Biochemist: This site on an archaeal lipoate–protein ligase is crowded with acidic side chains and offers little greasy surface. How does a nanobody compete with water for it?

Structural biologist: In principle, by pairing charges, hydrogen bonding to exposed backbone and covering what nonpolar surface there is. All the structures and binding effects we discuss are computed, not measured.

Biochemist: The target sequence is: MTRSGSVKVPDGKLVEVTLTGDERIESARVTGDFFLEPPEARAELEAALEGKPLDVDREALVEAIEAVDAQFIGFDADHLAEATMEAIA

The starting nanobody is: EVQLVESGGGLVQPGGSLRLSCVGSGRISLLAFMGWYRQAPGQEPEFLARIFRSGNLRYADSVKGRFTISRDLAKSTVYLQMDYLKPEDTAVYYCNAYSNRRPTDAWGQGTQVTVSS

Computed backbone of the complex, before any changes:
Amino acid sequence: MTRSGSVKVPDGKLVEVTLTGDERIESARVTGDFFLEPPEARAELEAALEGKPLDVDREALVEAIEAVDAQFIGFDADHLAEATMEAIA
Amino acid sequence: EVQLVESGGGLVQPGGSLRLSCVGSGRISLLAFMGWYRQAPGQEPEFLARIFRSGNLRYADSVKGRFTISRDLAKSTVYLQMDYLKPEDTAVYYCNAYSNRRPTDAWGQGTQVTVSS
């Protein structure tokens, strides 16, 4: 089943997460009108979500997200974690 | 909030070397990256080098092969080793740090590097 969640950053960008999985996140897609530098880091960001159990702790998500080697432009790790938690709920 | 203090600038002859240091307050291992920029009068800041949390490195093409970024996490310090310096490297050099969790785009006050005969 596909699940989705989103966060609208104040003054800013939309961050959307679409994911699949029953007991854990099997695939994740991160979309929106934000930017990443470098842009190829999007795959690493998606990989940081994949494999997490659906009962993952928010702080564990934030730690995995903020460890990605990139500059996040228009959002931060808490925003993406929030969108992911909404998708899981 | 991280605070950054650069040191190591000065006057050096063309072809010479200089090592800049940037000491950060707190644990720099939690930052997404730290790096170096420079700015000559009347110009936009120029990216030089960056070290990510993972230890991966990125360099601007203009300095690749001459400049080396490194860090010492125990001392909360990032270094820029500059070799084969040229007059066009004359600028104020700034240390920069960034966090992806709360917007922290911290900058030091800068250190002057002058390459002249």

Numbering runs sequentially along each chain, without an antibody scheme. Each step edits the current lead, initially this nanobody. In what direction, if any, would L30N with S54Y move binding?

Structural biologist: Sharply downward, by prediction. In the binder, L30 of CDR1 grazes the target's E66, and S54 of CDR2 hydrogen bonds to the target's D69. The variant cannot be placed reliably. Tyrosine may fit poorly in serine's place, but either edit could be responsible.

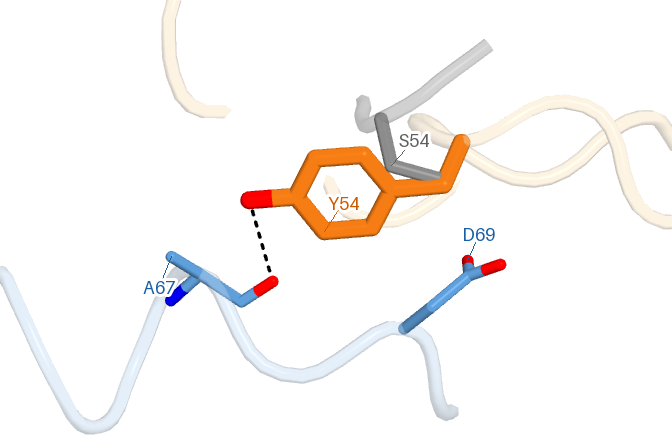
S54Y near the target's A67 and D69, with the old side chain gray, the new one orange and target residues blue. Here and below, any dashes link polar atoms that lie close in one sampled model; some don't hold up in repeat predictions, and the text doesn't count them.

Biochemist: Does the R53K, R101E variant bind less or more avidly than the current lead?

Structural biologist: Far less avidly, it is predicted, with no dependable pose. The binder's R53 forms a salt bridge with the target's E66. R101, in CDR3, pairs with the target's E59 and D78 and rests against V62. Lysine keeps the charge at 53, whereas glutamate at 101 would probably repel its acidic neighbours.

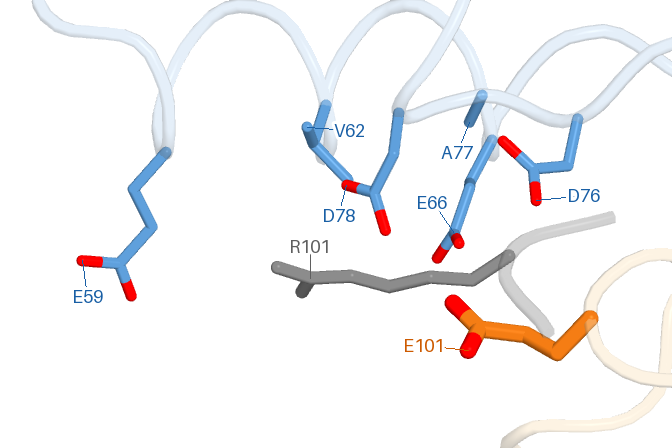
R101E with the target's E59, V62, E66, D76, A77 and D78.

Biochemist: Any binding penalty from F52V with R101V?

Structural biologist: Yes, a large predicted penalty, and the placement becomes uncertain. The binder's F52 lies against the target's D69 and A70. Valine would cover less there, and at 101 it cannot form salt bridges.

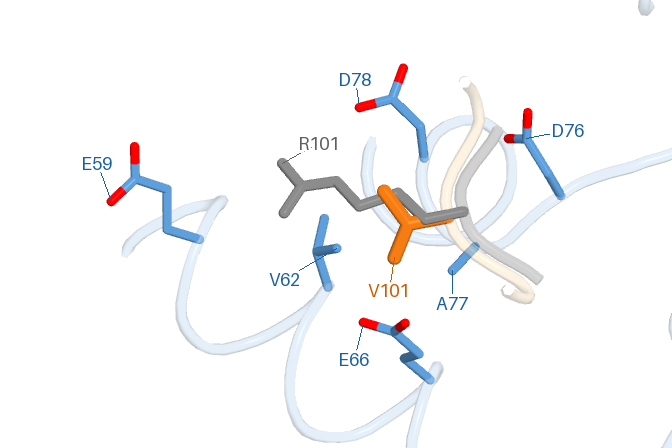
R101V beside the target's E59, V62, E66, D76, A77 and D78.

Biochemist: Explain what F52N with R101V does to binding.

Structural biologist: It severely impairs predicted binding, again without a trustworthy pose. Polar asparagine does no better than valine in replacing the ring at 52. Both variants also lose the binder's R101 charge, so neither isolates position 52.

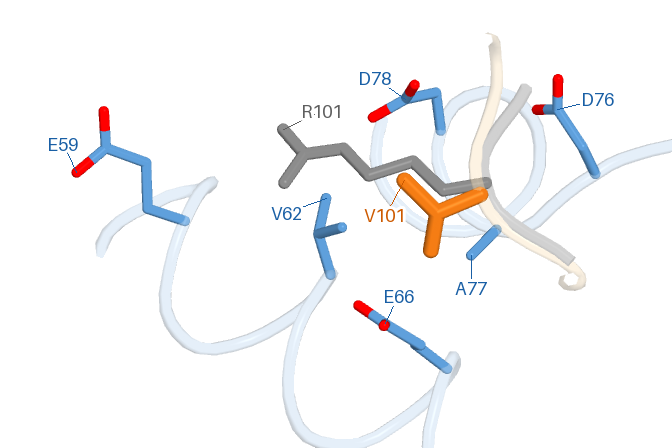
R101V amid the target's E59, V62, E66, D76, A77 and D78.

Biochemist: Suppose A32I and Y98R were present. Would this become a poorer binder?

Structural biologist: Yes, a poorer one in the model. Isoleucine at 32 turns a light touch on the target's A70 into packing against A70 and Q71. But the binder's Y98 lies against Q71 and hydrogen bonds to the target's F72 backbone, while arginine only brushes Q71. The binder gains contacts with the target's E66 and A67, yet its F52 and N56 let go of D69. That shift may cost more than it returns.

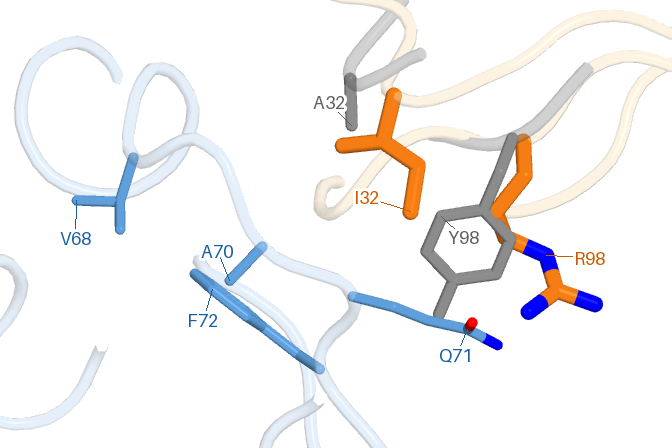
Y98R and A32I with the target's V68, A70, Q71 and F72.

Biochemist: Which way would R53K with N100R move binding?

Structural biologist: Steeply downward in the prediction, with no settled pose. The binder's N100 hydrogen bonds to the backbone of the target's A70 and F72, nestles against F72, and pairs backbone to backbone with A77. Arginine may be too long for that niche, despite the acidic surroundings. Lysine at 53 could also weaken the bridge to the target's E66.

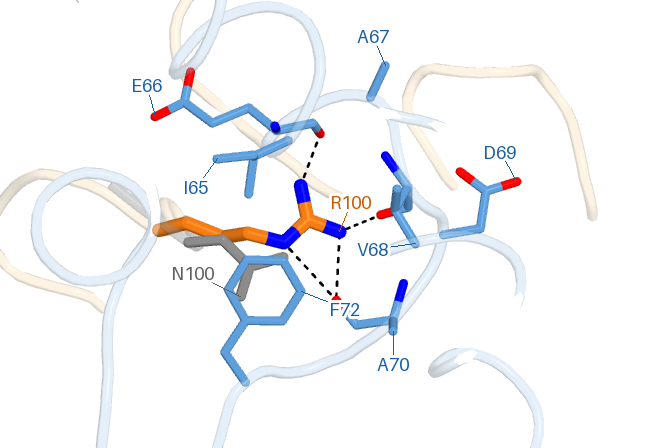
N100R with the target's I65, E66, A67, V68, D69, A70 and F72.

Biochemist: Is the S54K, N100G variant less or more avid than the current lead?

Structural biologist: Much less avid, as computed, and it cannot be positioned with confidence. Glycine removes the binder's amide at 100 and may loosen CDR3, while lysine replaces the hydroxyl that bonds to the target's D69. Their effects cannot be separated.

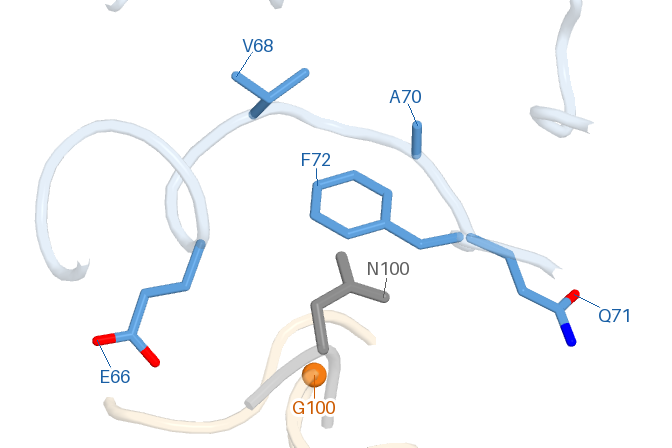
N100G, laid onto the earlier design's pose, with the target's E66, V68, A70, Q71 and F72.

Biochemist: Any penalty from Y98L with R101K?

Structural biologist: Yes, a heavy one is expected, and no reliable complex emerges. Leucine lacks the ring and hydroxyl that meet the target's Q71 and F72. Lysine stays positive but may not span the target's E59 and D78 as arginine's broad guanidinium does.

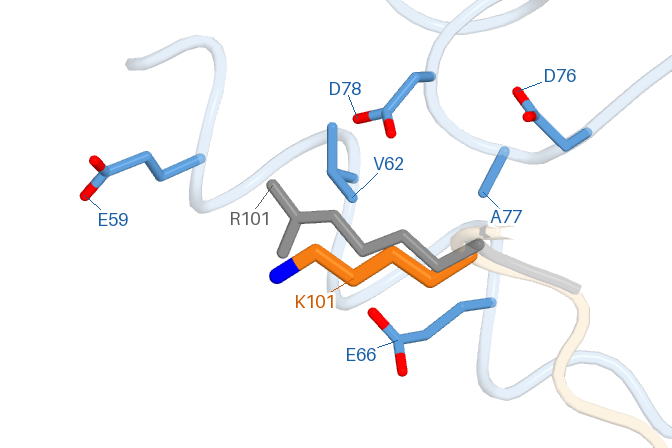
R101K with the target's E59, V62, E66, D76, A77 and D78.

Biochemist: What do F33L and S54D do to binding?

Structural biologist: They greatly impair modelled binding and leave the pose unresolved. The binder's F33 sits against the target's Q71, which leucine may cover less well. Aspartate at 54 would put a negative charge beside the target's D69, plausibly trading a hydrogen bond for repulsion.

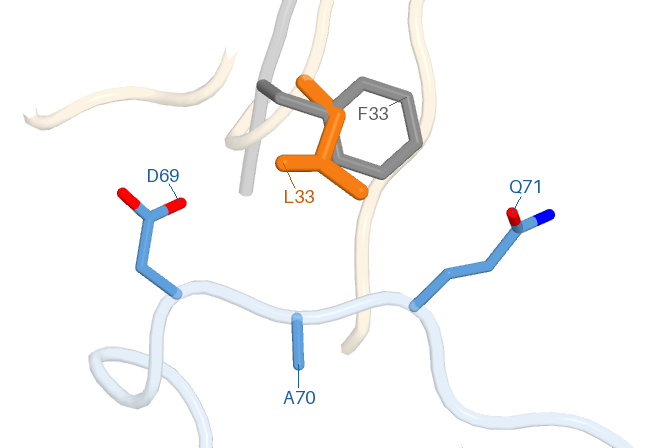
F33L with the target's D69, A70 and Q71.

Biochemist: With Y98F and D105A present, would it be a poorer binder?

Structural biologist: No, it is predicted to be about as good, and the current lead stays. Phenylalanine keeps the contact with the target's Q71 but loses the hydrogen bond to F72, suggesting that the hydroxyl is dispensable. The binder's position 105 makes no lasting contact either way, and its S54 gains a backbone hydrogen bond to the target's D69.

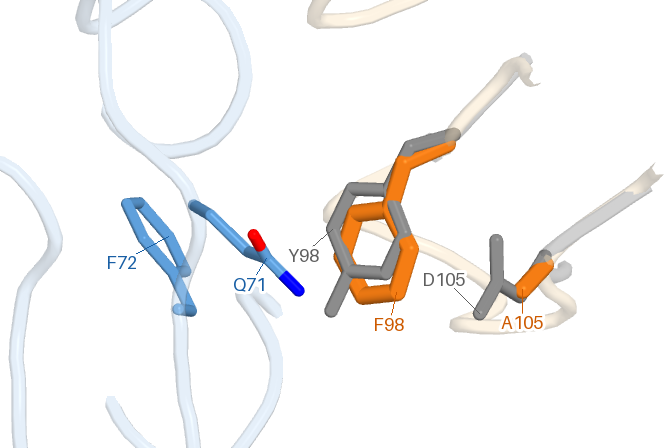
Y98F and D105A with the target's Q71 and F72.

Biochemist: In what direction would L30K with R102P move binding?

Structural biologist: Downward, the model says. The binder's L30 and R102 only skim the target's E66 and D76, respectively, and neither replacement holds a contact. The binder's N100 also loses its backbone bond to the target's A77, perhaps because proline reshapes CDR3.

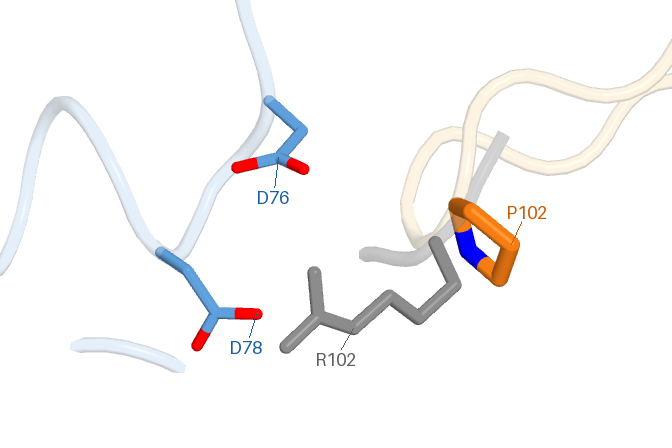
R102P with the target's D76 and D78.

Biochemist: Does the F52L, Y98H variant bind less or more avidly?

Structural biologist: Far less avidly, by prediction, with no credible placement. Leucine removes the flat ring against the target's D69 and A70, and histidine offers a smaller, more polar ring to its Q71. This step cannot apportion the loss.

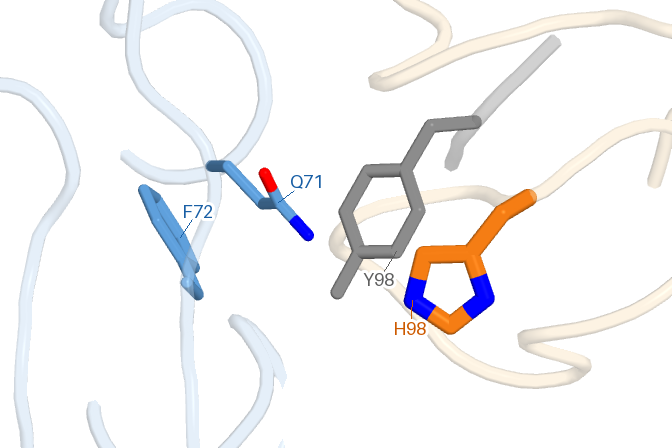
Y98H with the target's Q71 and F72.

Biochemist: Any binding penalty from L30R with F52Y?

Structural biologist: None; it is a predicted bonus, and this becomes the current lead. Where leucine merely grazes the target's E66, arginine forms salt bridges with E63 and E66. Tyrosine keeps a ring against the target's D69, though the A70 contact drops out. Arginine may reach acids that asparagine and lysine at 30 do not, but each comes with a different second edit.

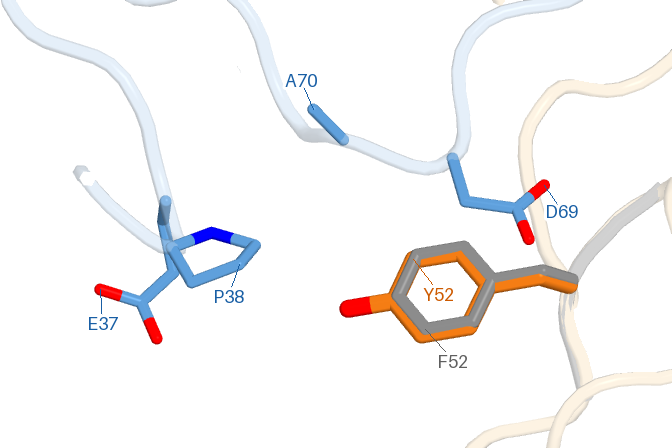
F52Y with the target's E37, P38, D69 and A70.

Biochemist: Explain what F33K with S54K does to that new lead.

Structural biologist: It impairs predicted binding. Lysine at 33 swaps ring contact with the target's Q71 for a hydrogen bond to the A70 backbone. Lysine at 54 reaches the target's E44 for a salt bridge and leans on A67 and D69, keeping the backbone bond to D69 but losing the side-chain one. Among other shifts, the binder's R53 loses its bridge to the target's E66. The new pairings apparently do not repay the losses.

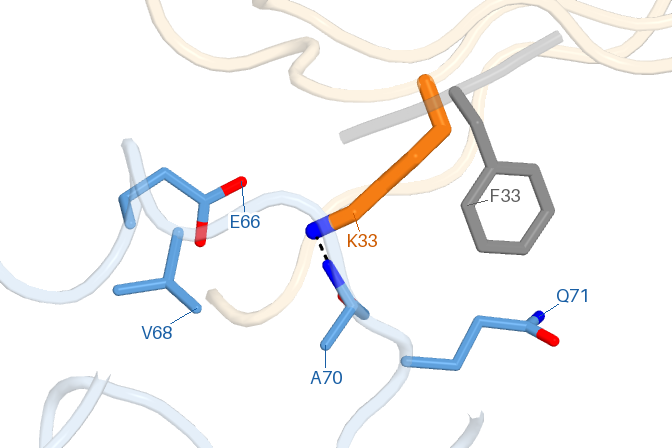
F33K with the target's E66, V68, A70 and Q71.

Biochemist: Suppose A32S and R50H were added to the current lead. Would it become poorer?

Structural biologist: No, better as modelled, so both are carried forward. The light contact at 32 moves from the target's A70 to E66. Arginine at 50 brushes the target's E37 and Q71, and histidine only Q71. These faint contacts do not explain the gain. It may be indirect: the binder's Y52, R58 and R101 pick up the target's A70, P38 and E66, respectively, although its R53 and N100 lose some packing.

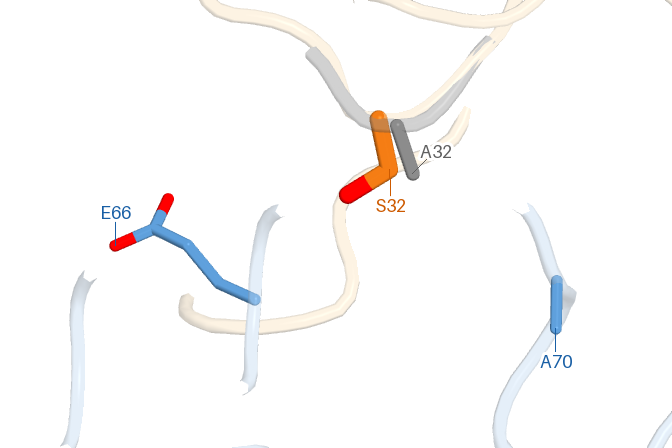
A32S with the target's E66 and A70.

Biochemist: Which way would Y98H with P103N move binding?

Structural biologist: Upward, by prediction, and both are kept. Histidine gives up tyrosine's contacts with the target's Q71 and F72. But where proline holds no contact, asparagine at 103 hydrogen bonds to the target's F72 and F75 backbone and rests against D76. The binder's N100 trades its backbone partner on the target from F72 to E66, and its R101 loses the bridge to D78. N103 plausibly takes over the hold on F72, though neither edit is isolated.

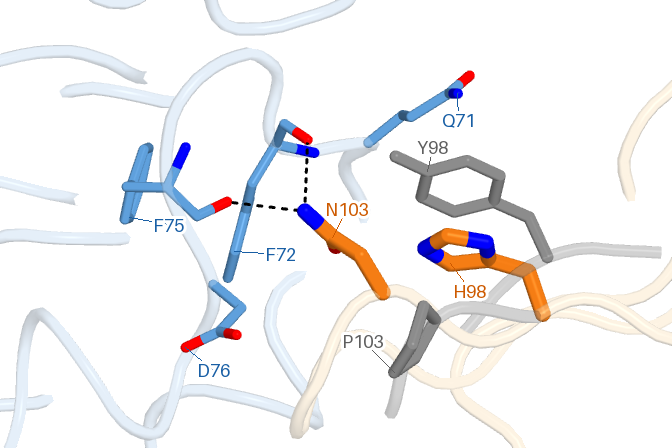
P103N and Y98H with the target's Q71, F72, F75 and D76.

Biochemist: Which design is best overall?

Structural biologist: That one, carrying L30R, A32S, R50H, F52Y, Y98H and P103N. It is predicted to bind far better than the start, with a confidently modelled interface.

Its sequence is: EVQLVESGGGLVQPGGSLRLSCVGSGRISRLSFMGWYRQAPGQEPEFLAHIYRSGNLRYADSVKGRFTISRDLAKSTVYLQMDYLKPEDTAVYYCNAHSNRRNTDAWGQGTQVTVSS

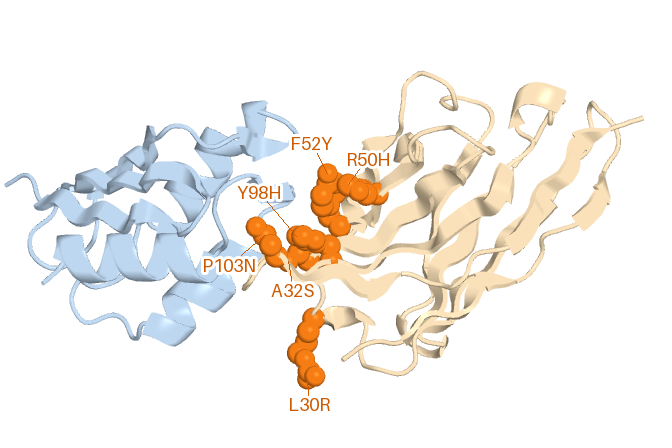
The final complex, with the target pale blue, the binder pale orange and side chains that differ from the start as orange spheres.

Biochemist: What does this target want from a binder?

Structural biologist: The predictions favor arginines facing its acids: the binder's R53 against E66, R58 against E37, and R101 against E59 and E66. R30 arrives with a gain, though its bridges are not evident in the final complex.

They favor rings at the binder's 33 and 52, covering the target's Q71, D69 and A70. Compact polar side chains supply the hydrogen bonds: the binder's S54 and N56 to the target's D69, and its S32, N100 and N103 to target backbone. Position 98 looks negotiable when N103 is present.

With the caution that every edit comes paired, the predictions disfavor replacing R101 or N100, losing the ring at 33 or 52, bulk or charge at 54, and proline at 102. Positive charge alone does not appear to be enough on this acidic surface; it also has to fit.